The target is a DUF3791 domain-containing protein from an unclassified Fibrobacter.

Target: MCTAKELEFSVFVIHKLASAWGKTPAEVYAVLNDTKILDDYLIPCYDTLHTMGSEAVTAELTDFARERGVAV

Starting antibody Fv, with residues numbered sequentially along each chain: VH: QVQLVQSGAELKKPGASVKLSCKASGYTFTDYRISWVKQATGQGLEWIGEIRPESGKTYYNEKFKGRATLTADKSTSTAYMELRSLRSEDSAVYFCARSGIGTGFDIWGTGTTVTVSS VL: DIQMTQSPSSLSASVGDRVTITCKASDHVYGSLAWYQQKPGQAPRLLISGASKLQTGVPSRFSGSGTGKDYTLTISSLQPEDFATYYCQQYLLFPLTFGGGTKVEIK

Computed backbone of the complex, before any changes:
Amino acid sequence: MCTAKELEFSVFVIHKLASAWGKTPAEVYAVLNDTKILDDYLIPCYDTLHTMGSEAVTAELTDFARERGVAV
Amino acid sequence: QVQLVQSGAELKKPGASVKLSCKASGYTFTDYRISWVKQATGQGLEWIGEIRPESGKTYYNEKFKGRATLTADKSTSTAYMELRSLRSEDSAVYFCARSGIGTGFDIWGTGTTVTVSS
Amino acid sequence: DIQMTQSPSSLSASVGDRVTITCKASDHVYGSLAWYQQKPGQAPRLLISGASKLQTGVPSRFSGSGTGKDYTLTISSLQPEDFATYYCQQYLLFPLTFGGGTKVEIK
Repeated sequence: MCTAKELEFSVFVIHKLASAWGKTPAEVYAVLNDTKILDDYLIPCYDTLHTMGSEAVTAELTDFARERGVAV
Repeated sequence: QVQLVQSGAELKKPGASVKLSCKASGYTFTDYRISWVKQATGQGLEWIGEIRPESGKTYYNEKFKGRATLTADKSTSTAYMELRSLRSEDSAVYFCARSGIGTGFDIWGTGTTVTVSS
Repeated sequence: DIQMTQSPSSLSASVGDRVTITCKASDHVYGSLAWYQQKPGQAPRLLISGASKLQTGVPSRFSGSGTGKDYTLTISSLQPEDFATYYCQQYLLFPLTFGGGTKVEIK
């Protein structure tokens, strides 16, 4: 279960990644959920991640996805 | 016009190495990924790996890791694949293909036939 | 690894027929799926990206559909130039993988 702020931040990030990955937001959510990035990184590290610029967060999550085998 | 032009056919003996080239033209080479794909005679398609020319980052199919090396030369807009310790099972046509972000392979090279025989 | 299973492996059809080829992924690919056409002695040609997005220059008789694990390529009215082998491919997870192909032959 996540807070309202964590949810709002996650939605914002998912849309940024959608643009960067050439996917729909729904597809990005499904990828982040199935690879456990949402639960293992994005939500738990909210306090740190939300203070970063959007380009930096996008790059970090893209790198994490690549390490988990996502072809992005 | 956008195209990928591949090097000519290769005849090799088992145990040798081969280095194939894939020259890109008509687009910004560093904006797209290059994959290499194997097709043995009468067989399907098998992905070997991908290189991202901007960074030089590579990703390999585990079946080829340790034998295949992908490189790119930004100054000549050319991608390379070296395959070492050749076996008869490596006899195939090898394609290079580009892809953008979130897409399939929209441009394919002409293919290079590699024949490995004693 | 995500395995891609195509069916049928081959089919015979006449000009004007509606042809349907299916591709089943062993895990969800979330629309990161492409379809290719290959004629003998040629490189594959991209027909569809993103499961349903028709590539520029590809005739509108080709269409793609599907979600999750189950995807379909349809040729609404087969033409003489459509006799070829068709491959699906997932590009969600490394390693990228292709289906085994479907050979469409003249009846």

Every structure and every outcome on this page is computed, a prediction model's opinion of the interface rather than a laboratory measurement.

## Trial 1: heavy-chain Ile101Val

The replacement was heavy-chain Ile101Val, in CDR-H3, made on the starting design, which served as the first reference (the best design so far). It is predicted to bind about as well, so the reference did not change. Ile101 had packed against the target's Trp21, and Val101 did the same. The likely reason is that both are small, greasy side chains, and the loss of one carbon left the contact in place.

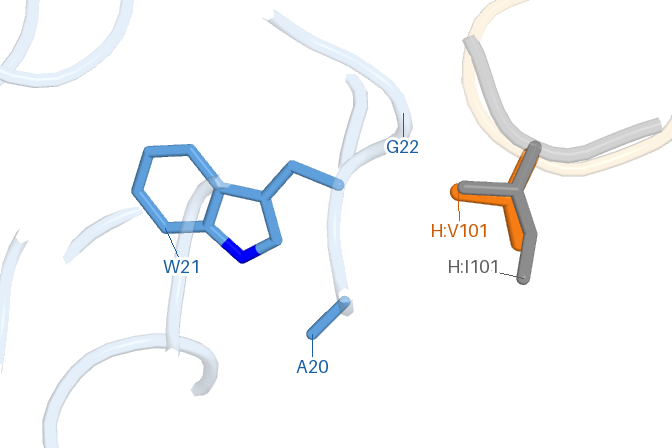
Heavy-chain Ile101Val, with the old side chain in gray, the new one in orange and target residues Ala20, Trp21 and Gly22 in blue. Dashes in these pictures mark polar contacts in a single prediction; the text counts only contacts that most of the models share.

## Trial 2: light-chain Leu93Phe

The replacement was light-chain Leu93Phe, in CDR-L3. It is predicted to bind better than the starting design and became the reference. Leu93 had packed on the target's Val70 alone; Phe93 kept that contact and added Thr35. A larger aromatic side chain can cover more surface, which probably helped. Two contacts also appeared elsewhere: the side chain of heavy-chain Arg33 gained a hydrogen bond to the backbone of the target's Ala71, and light-chain Leu92 now packed on Val31.

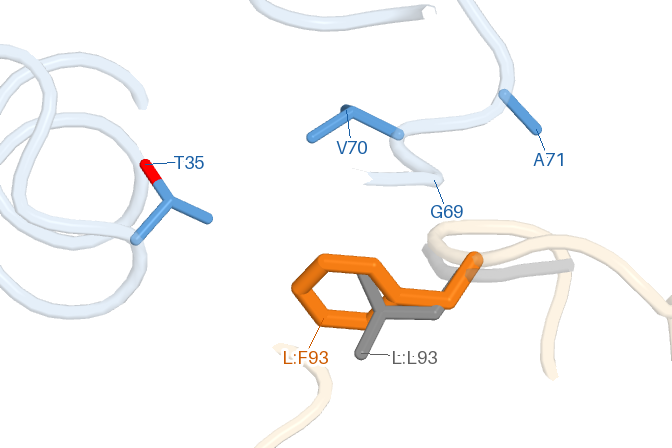
Light-chain Leu93Phe beside target residues Thr35, Gly69, Val70 and Ala71.

## Trial 3: light-chain Tyr30Phe

The replacement was light-chain Tyr30Phe, in CDR-L1, which removes only a hydroxyl group. It is predicted to bind much worse than the reference, which stayed as it was. Tyr30 had packed on the target's Ala30 and Asp34 and hydrogen-bonded to Asp34. For Phe30 the model gave no placement it could trust, so there are no new contacts to compare. Phenylalanine cannot make the hydroxyl's hydrogen bond, and that is a plausible cause of the drop.

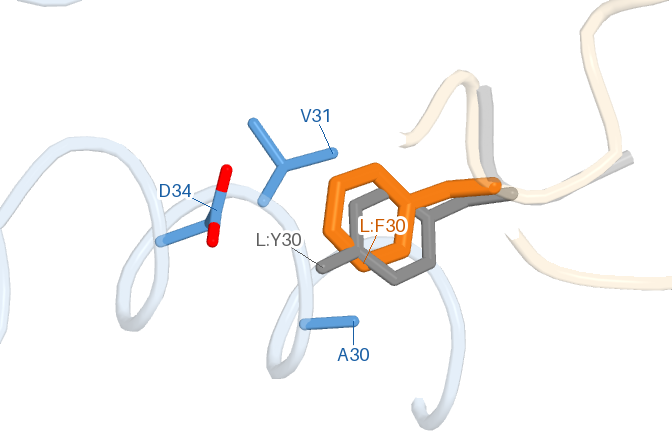
Light-chain Tyr30Phe near target residues Ala30, Val31 and Asp34.

## Trial 4: heavy-chain Arg33Lys

The replacement was heavy-chain Arg33Lys, in CDR-H1. It is predicted to bind better, and the design carrying both Phe93 and Lys33 became the reference. The gain is not visible at the position itself: Arg33 had hydrogen-bonded to the backbone of the target's Ala71 and Val72, while Lys33 made only slight contact with Ala71. Elsewhere in CDR-H2, however, heavy-chain Glu50 formed a salt bridge with the target's Arg66 and Lys57 formed one with Asp63, and light-chain Phe94 now packed on Arg66. These new pairs of opposite charge may have outweighed the lost hydrogen bonds.

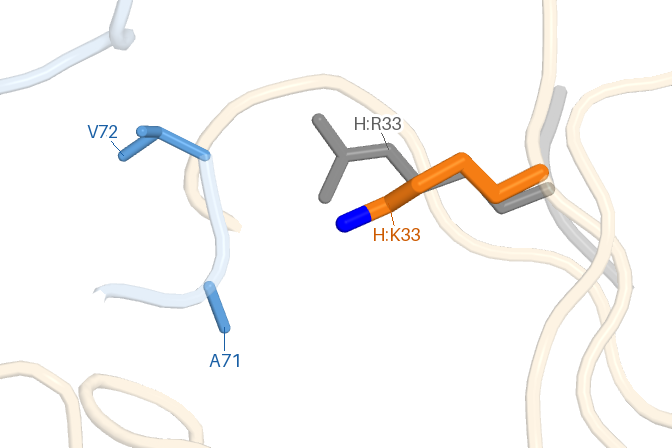
Heavy-chain Arg33Lys beside target residues Ala71 and Val72.

## Trial 5: heavy-chain Arg52Ser/light-chain Phe94Asn

Two replacements were made together, heavy-chain Arg52Ser in CDR-H2 and light-chain Phe94Asn in CDR-L3. The pair is predicted to bind worse than the reference, which was kept. Arg52 had hydrogen-bonded to the backbone of the target's Val72, although its charge sat near that of Arg66; Ser52 had no lasting contact. Asn94 kept its backbone hydrogen bond with Gly69 and its packing on Ala71, but lost the packing on Arg66, Gly69 and Val70.

Both salt bridges, Glu50 with Arg66 and Lys57 with Asp63, also disappeared. A new hydrogen bond from Lys33 to the backbone of Val72 and new packing of Phe93 on Gly69 did not make up for this. Less surface covered and fewer charge pairs fit the result, but the trial cannot divide the blame between the two replacements.

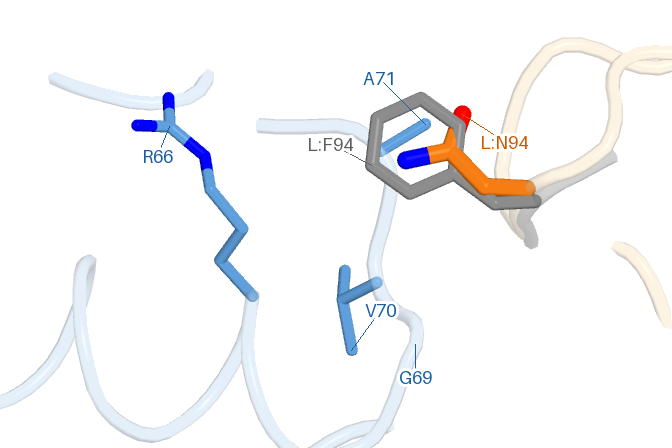
Light-chain Phe94Asn beside target residues Arg66, Gly69, Val70 and Ala71.

## Trial 6: light-chain Tyr30Phe/Tyr91Phe

Two light-chain replacements were combined, Tyr30Phe in CDR-L1 and Tyr91Phe in CDR-L3. Together they are predicted to bind worse, and the reference held. The contacts at the two positions hardly moved: Phe30 packed on the target's Ala30 and Asp34 as Tyr30 had, and residue 91 only grazed Ala71 both before and after. The losses lay elsewhere, in the salt bridges of heavy-chain Glu50 with Arg66 and Lys57 with Asp63, and in the packing of light-chain Phe94 on Arg66. Why removing two hydroxyls should disturb those contacts is not clear from the model.

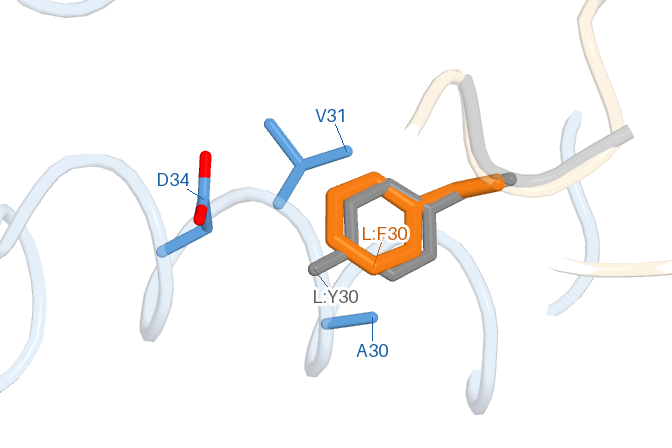
Light-chain Tyr30Phe near target residues Ala30, Val31 and Asp34.

## Trial 7: light-chain Leu92Ile

The replacement was light-chain Leu92Ile, in CDR-L3. The new design is predicted to bind better and became the reference, now with Lys33, Ile92 and Phe93. Leu92 had packed on the target's Val31 and made a backbone hydrogen bond with Ala71. Ile92 kept both and also packed on Lys23, while light-chain Tyr30 gained packing on Val31. The two side chains are equally greasy and equal in size, so the difference probably comes from shape.

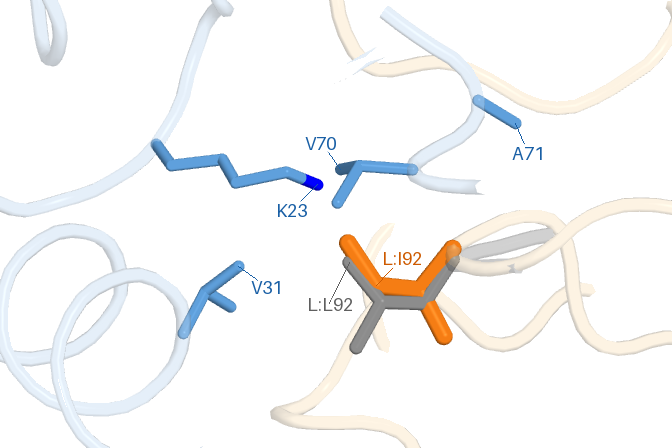
Light-chain Leu92Ile beside target residues Lys23, Val31, Val70 and Ala71.

## Trial 8: heavy-chain Ile101Leu/light-chain Tyr30Pro

Two replacements were made at once, heavy-chain Ile101Leu in CDR-H3 and light-chain Tyr30Pro in CDR-L1. The pair is predicted to bind worse, leaving the reference in place. Leu101 reached more of the target than Ile101, packing on Ala20 and Gly22 as well as Trp21, and Ile92 gained packing on Val70. Pro30, by contrast, packed on Glu27 and Ala30 but lost Val31, Asp34 and the hydrogen bond to Asp34. The salt bridge between heavy-chain Lys57 and Asp63 was lost too. Proline has no hydroxyl to offer Asp34, which may be part of the cause, though the two replacements were not tested apart here.

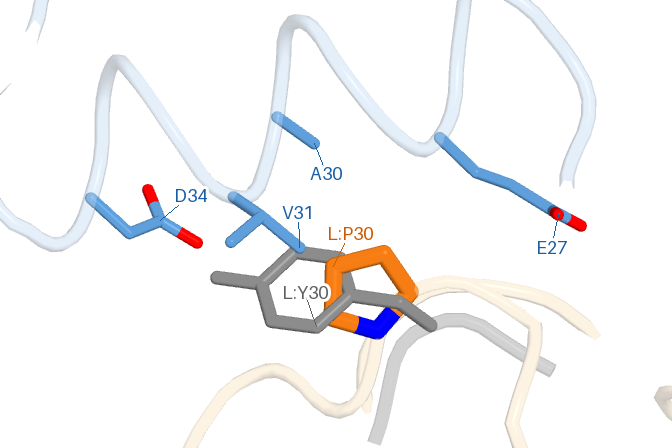
Light-chain Tyr30Pro near target residues Glu27, Ala30, Val31 and Asp34.

## Trial 9: heavy-chain Arg52Glu/Ile101Asn

Two heavy-chain replacements came together, Arg52Glu in CDR-H2 and Ile101Asn in CDR-H3. The result is predicted to bind better and became the reference, carrying both. Arg52 had placed a positive charge near the target's Arg66; Glu52 formed a salt bridge with it, at the cost of Arg52's hydrogen bond to the backbone of Val72. Lys33 now made a hydrogen bond to that backbone.

At position 101, packing on Trp21 gave way to packing on Ala20 and a hydrogen bond from the Asn101 side chain to Ala20's backbone. The neighboring Gly102 gained a backbone hydrogen bond with Trp21. Turning a repulsion into an attraction at Arg66 is a likely contributor, but the share of each replacement is unknown.

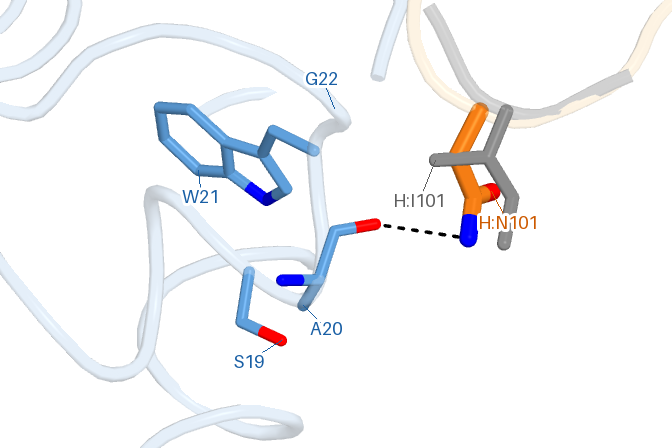
Heavy-chain Ile101Asn beside target residues Ser19, Ala20, Trp21 and Gly22.

## Trial 10: heavy-chain Asn101Tyr

The replacement was heavy-chain Asn101Tyr, in CDR-H3. It is predicted to bind worse, so Asn101 stayed in the reference. Tyr101 packed on the target's Trp21 but gave up both the packing on Ala20 and the hydrogen bond to its backbone. Tyrosine is much larger than asparagine, and its bulk may not suit the place beside Ala20.

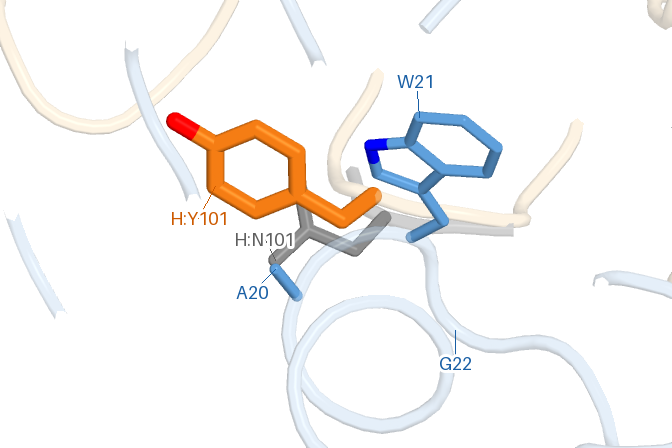
Heavy-chain Asn101Tyr beside target residues Ala20, Trp21 and Gly22.

## Trial 11: light-chain Phe94Leu

The replacement was light-chain Phe94Leu, in CDR-L3. It is predicted to bind much worse, and the reference was unchanged. Phe94 had packed on the target's Arg66, Gly69, Val70 and Ala71; Leu94 packed only on Ala71. The backbone hydrogen bond with Gly69 survived, so it was not enough by itself. Leucine is greasy too, which suggests that the size of the aromatic ring matters here.

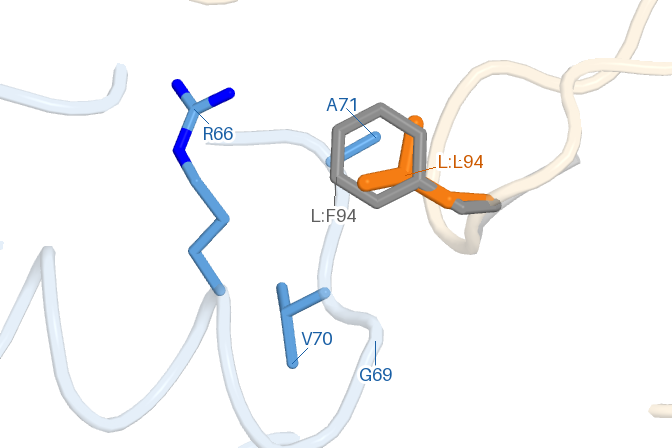
Light-chain Phe94Leu beside target residues Arg66, Gly69, Val70 and Ala71.

## Trial 12: light-chain Tyr30Val

The replacement was light-chain Tyr30Val, in CDR-L1. It is predicted to bind much worse than the reference, which remained. Tyr30 had packed on the target's Ala30, Val31 and Asp34 and hydrogen-bonded to Asp34. Val30 packed on Glu27 and Val31 only. Valine is smaller and has no polar group to meet Asp34, which probably accounts for the loss.

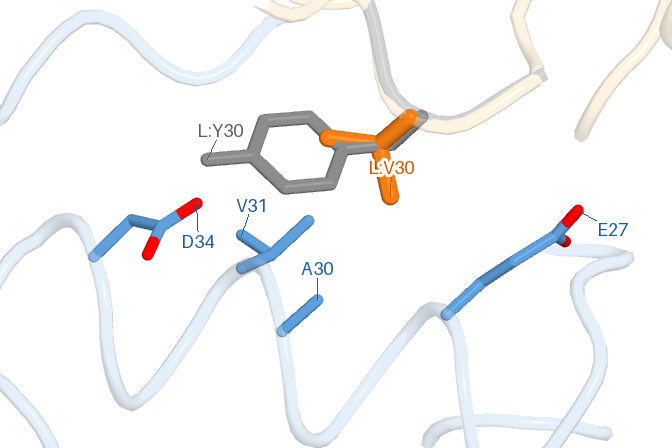
Light-chain Tyr30Val near target residues Glu27, Ala30, Val31 and Asp34.

## Trial 13: light-chain Phe94Tyr

The replacement was light-chain Phe94Tyr, in CDR-L3, which keeps the ring and adds a hydroxyl. It is predicted to bind worse, and Phe94 was retained. Tyr94 still packed on the target's Gly69, Val70 and Ala71 and kept the backbone hydrogen bond with Gly69. It lost the packing on Arg66, and the salt bridge between heavy-chain Glu50 and Arg66 went as well. The added polar group may be unwelcome near that charged residue.

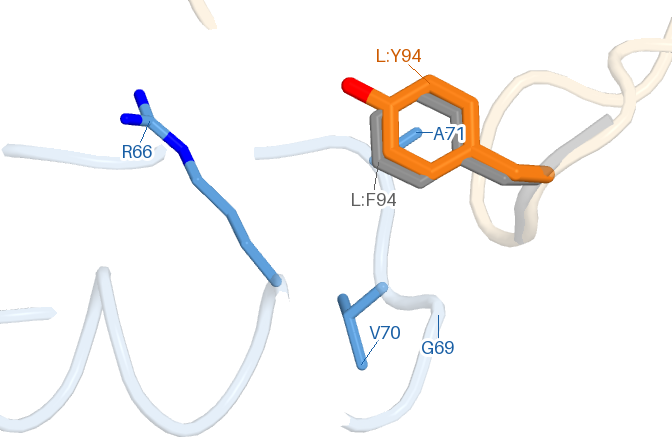
Light-chain Phe94Tyr beside target residues Arg66, Gly69, Val70 and Ala71.

## Trial 14: light-chain Ser32Ala/Phe94Met

Two light-chain replacements were paired, Ser32Ala in CDR-L1 and Phe94Met in CDR-L3. They are predicted to bind much worse together, and the reference stood. Ser32 had hydrogen-bonded to the target's Lys23; Ala32, with no hydroxyl, scarcely met it. Met94 kept the backbone hydrogen bond with Gly69 and the packing on Ala71 but lost Arg66, Gly69 and Val70.

In CDR-H3, Asn101 no longer packed on Ala20, and Gly102 lost its backbone hydrogen bond with Trp21. Heavy-chain Tyr59 gained packing on Arg66. Losing the ring at 94 probably hurt, but the effect of Ser32Ala cannot be separated from it.

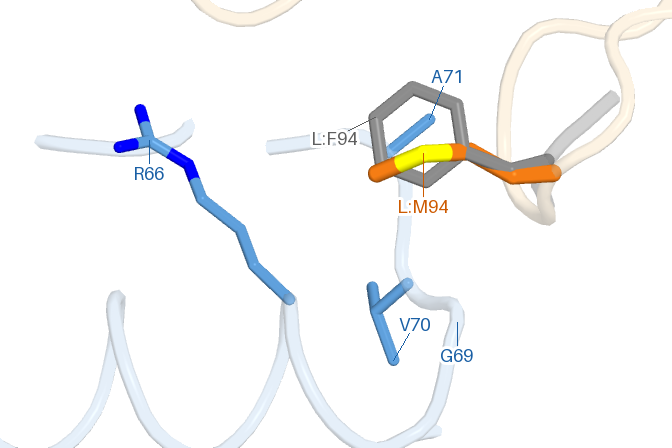
Light-chain Phe94Met beside target residues Arg66, Gly69, Val70 and Ala71.

## Trial 15: heavy-chain Lys57Val

The replacement was heavy-chain Lys57Val, in CDR-H2. It is predicted to bind worse, so Lys57 stayed. Lys57 had formed a salt bridge with the target's Asp63, whereas Val57 made only marginal contact with Arg66. An uncharged side chain cannot pair with Asp63, which is the likely reason.

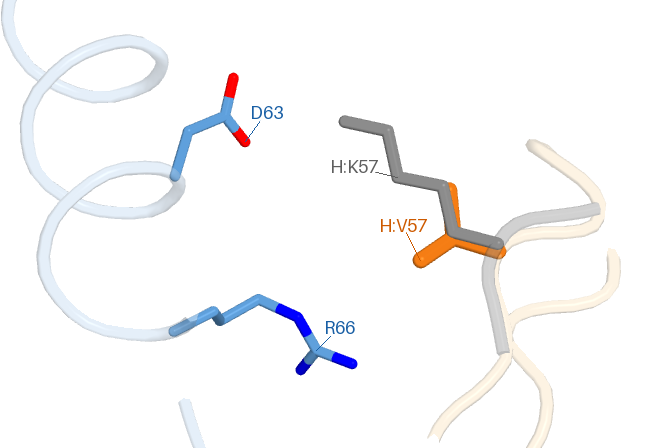
Heavy-chain Lys57Val beside target residues Asp63 and Arg66.

## Trial 16: heavy-chain Asn101Asp

The replacement was heavy-chain Asn101Asp, in CDR-H3. It is predicted to bind about equally well, and the reference was not altered. Asp101 still packed on the target's Ala20 but lost the hydrogen bond to its backbone. The two side chains are nearly the same size, so keeping the packing may have been enough.

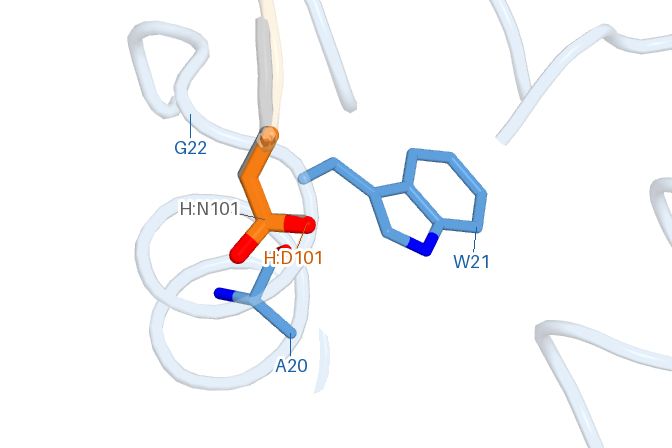
Heavy-chain Asn101Asp beside target residues Ala20, Trp21 and Gly22.

## Trial 17: light-chain Tyr91Phe

The replacement was light-chain Tyr91Phe, in CDR-L3. No real change in binding is predicted, and the reference kept Tyr91. Tyr91 had only brushed the target's Ala71, and Phe91 only brushed Ala71 and Lys23. A hydroxyl at the margin of the interface probably has little to do.

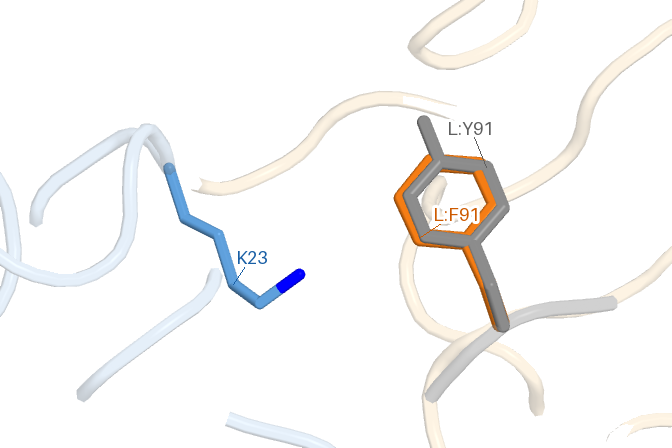
Light-chain Tyr91Phe beside target residue Lys23.

## The final design

The best design was the one reached in trial 9, with heavy-chain Arg33Lys, Arg52Glu and Ile101Asn and light-chain Leu92Ile and Leu93Phe. It is predicted to bind much better than the starting design, and the model is confident of its interface.

Final design: VH: QVQLVQSGAELKKPGASVKLSCKASGYTFTDYKISWVKQATGQGLEWIGEIEPESGKTYYNEKFKGRATLTADKSTSTAYMELRSLRSEDSAVYFCARSGNGTGFDIWGTGTTVTVSS VL: DIQMTQSPSSLSASVGDRVTITCKASDHVYGSLAWYQQKPGQAPRLLISGASKLQTGVPSRFSGSGTGKDYTLTISSLQPEDFATYYCQQYIFFPLTFGGGTKVEIK

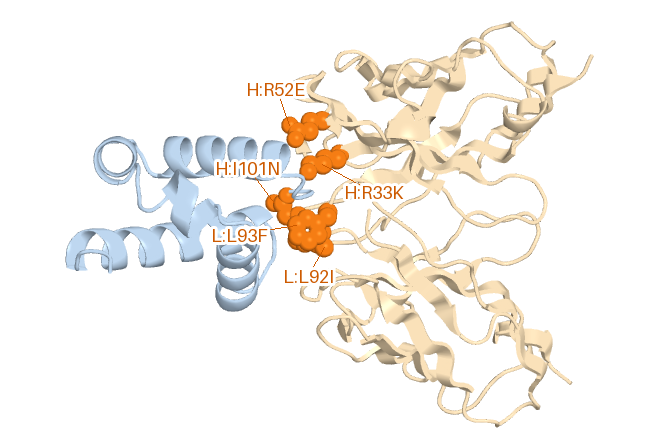
The whole final complex, with the target in pale blue, the binder in pale orange and the side chains that differ from the start as orange spheres.

## What this target wants from a binder

The predictions favor a light chain that supplies aromatic side chains and a heavy chain that supplies matched charges. Light-chain position 30 favors tyrosine, which can both pack by Ala30 and hydrogen-bond to Asp34; phenylalanine and valine each did much worse alone. Position 94 favors phenylalanine over Arg66, Gly69, Val70 and Ala71. Leucine was much too little, and even tyrosine fell short. At 93 phenylalanine was preferred to leucine, and at 92 isoleucine to leucine, each on a single comparison.

On the heavy chain, Lys57 suits Asp63, and acidic residues at 50 and 52 suit Arg66, though Glu50 was never varied and Glu52 was tested only alongside Asn101. Lysine was favored over arginine at 33, for reasons the contacts only partly show. Position 101 accepted asparagine or aspartate equally, but not the bulk of tyrosine.

What to avoid, on this evidence, is trimming the rings at light-chain 30 and 94, removing the charge at heavy-chain 57, and probably placing positive charge at heavy-chain 52 near Arg66. Light-chain position 91 matters little between tyrosine and phenylalanine, and the worth of Ser32 beside Lys23 remains open.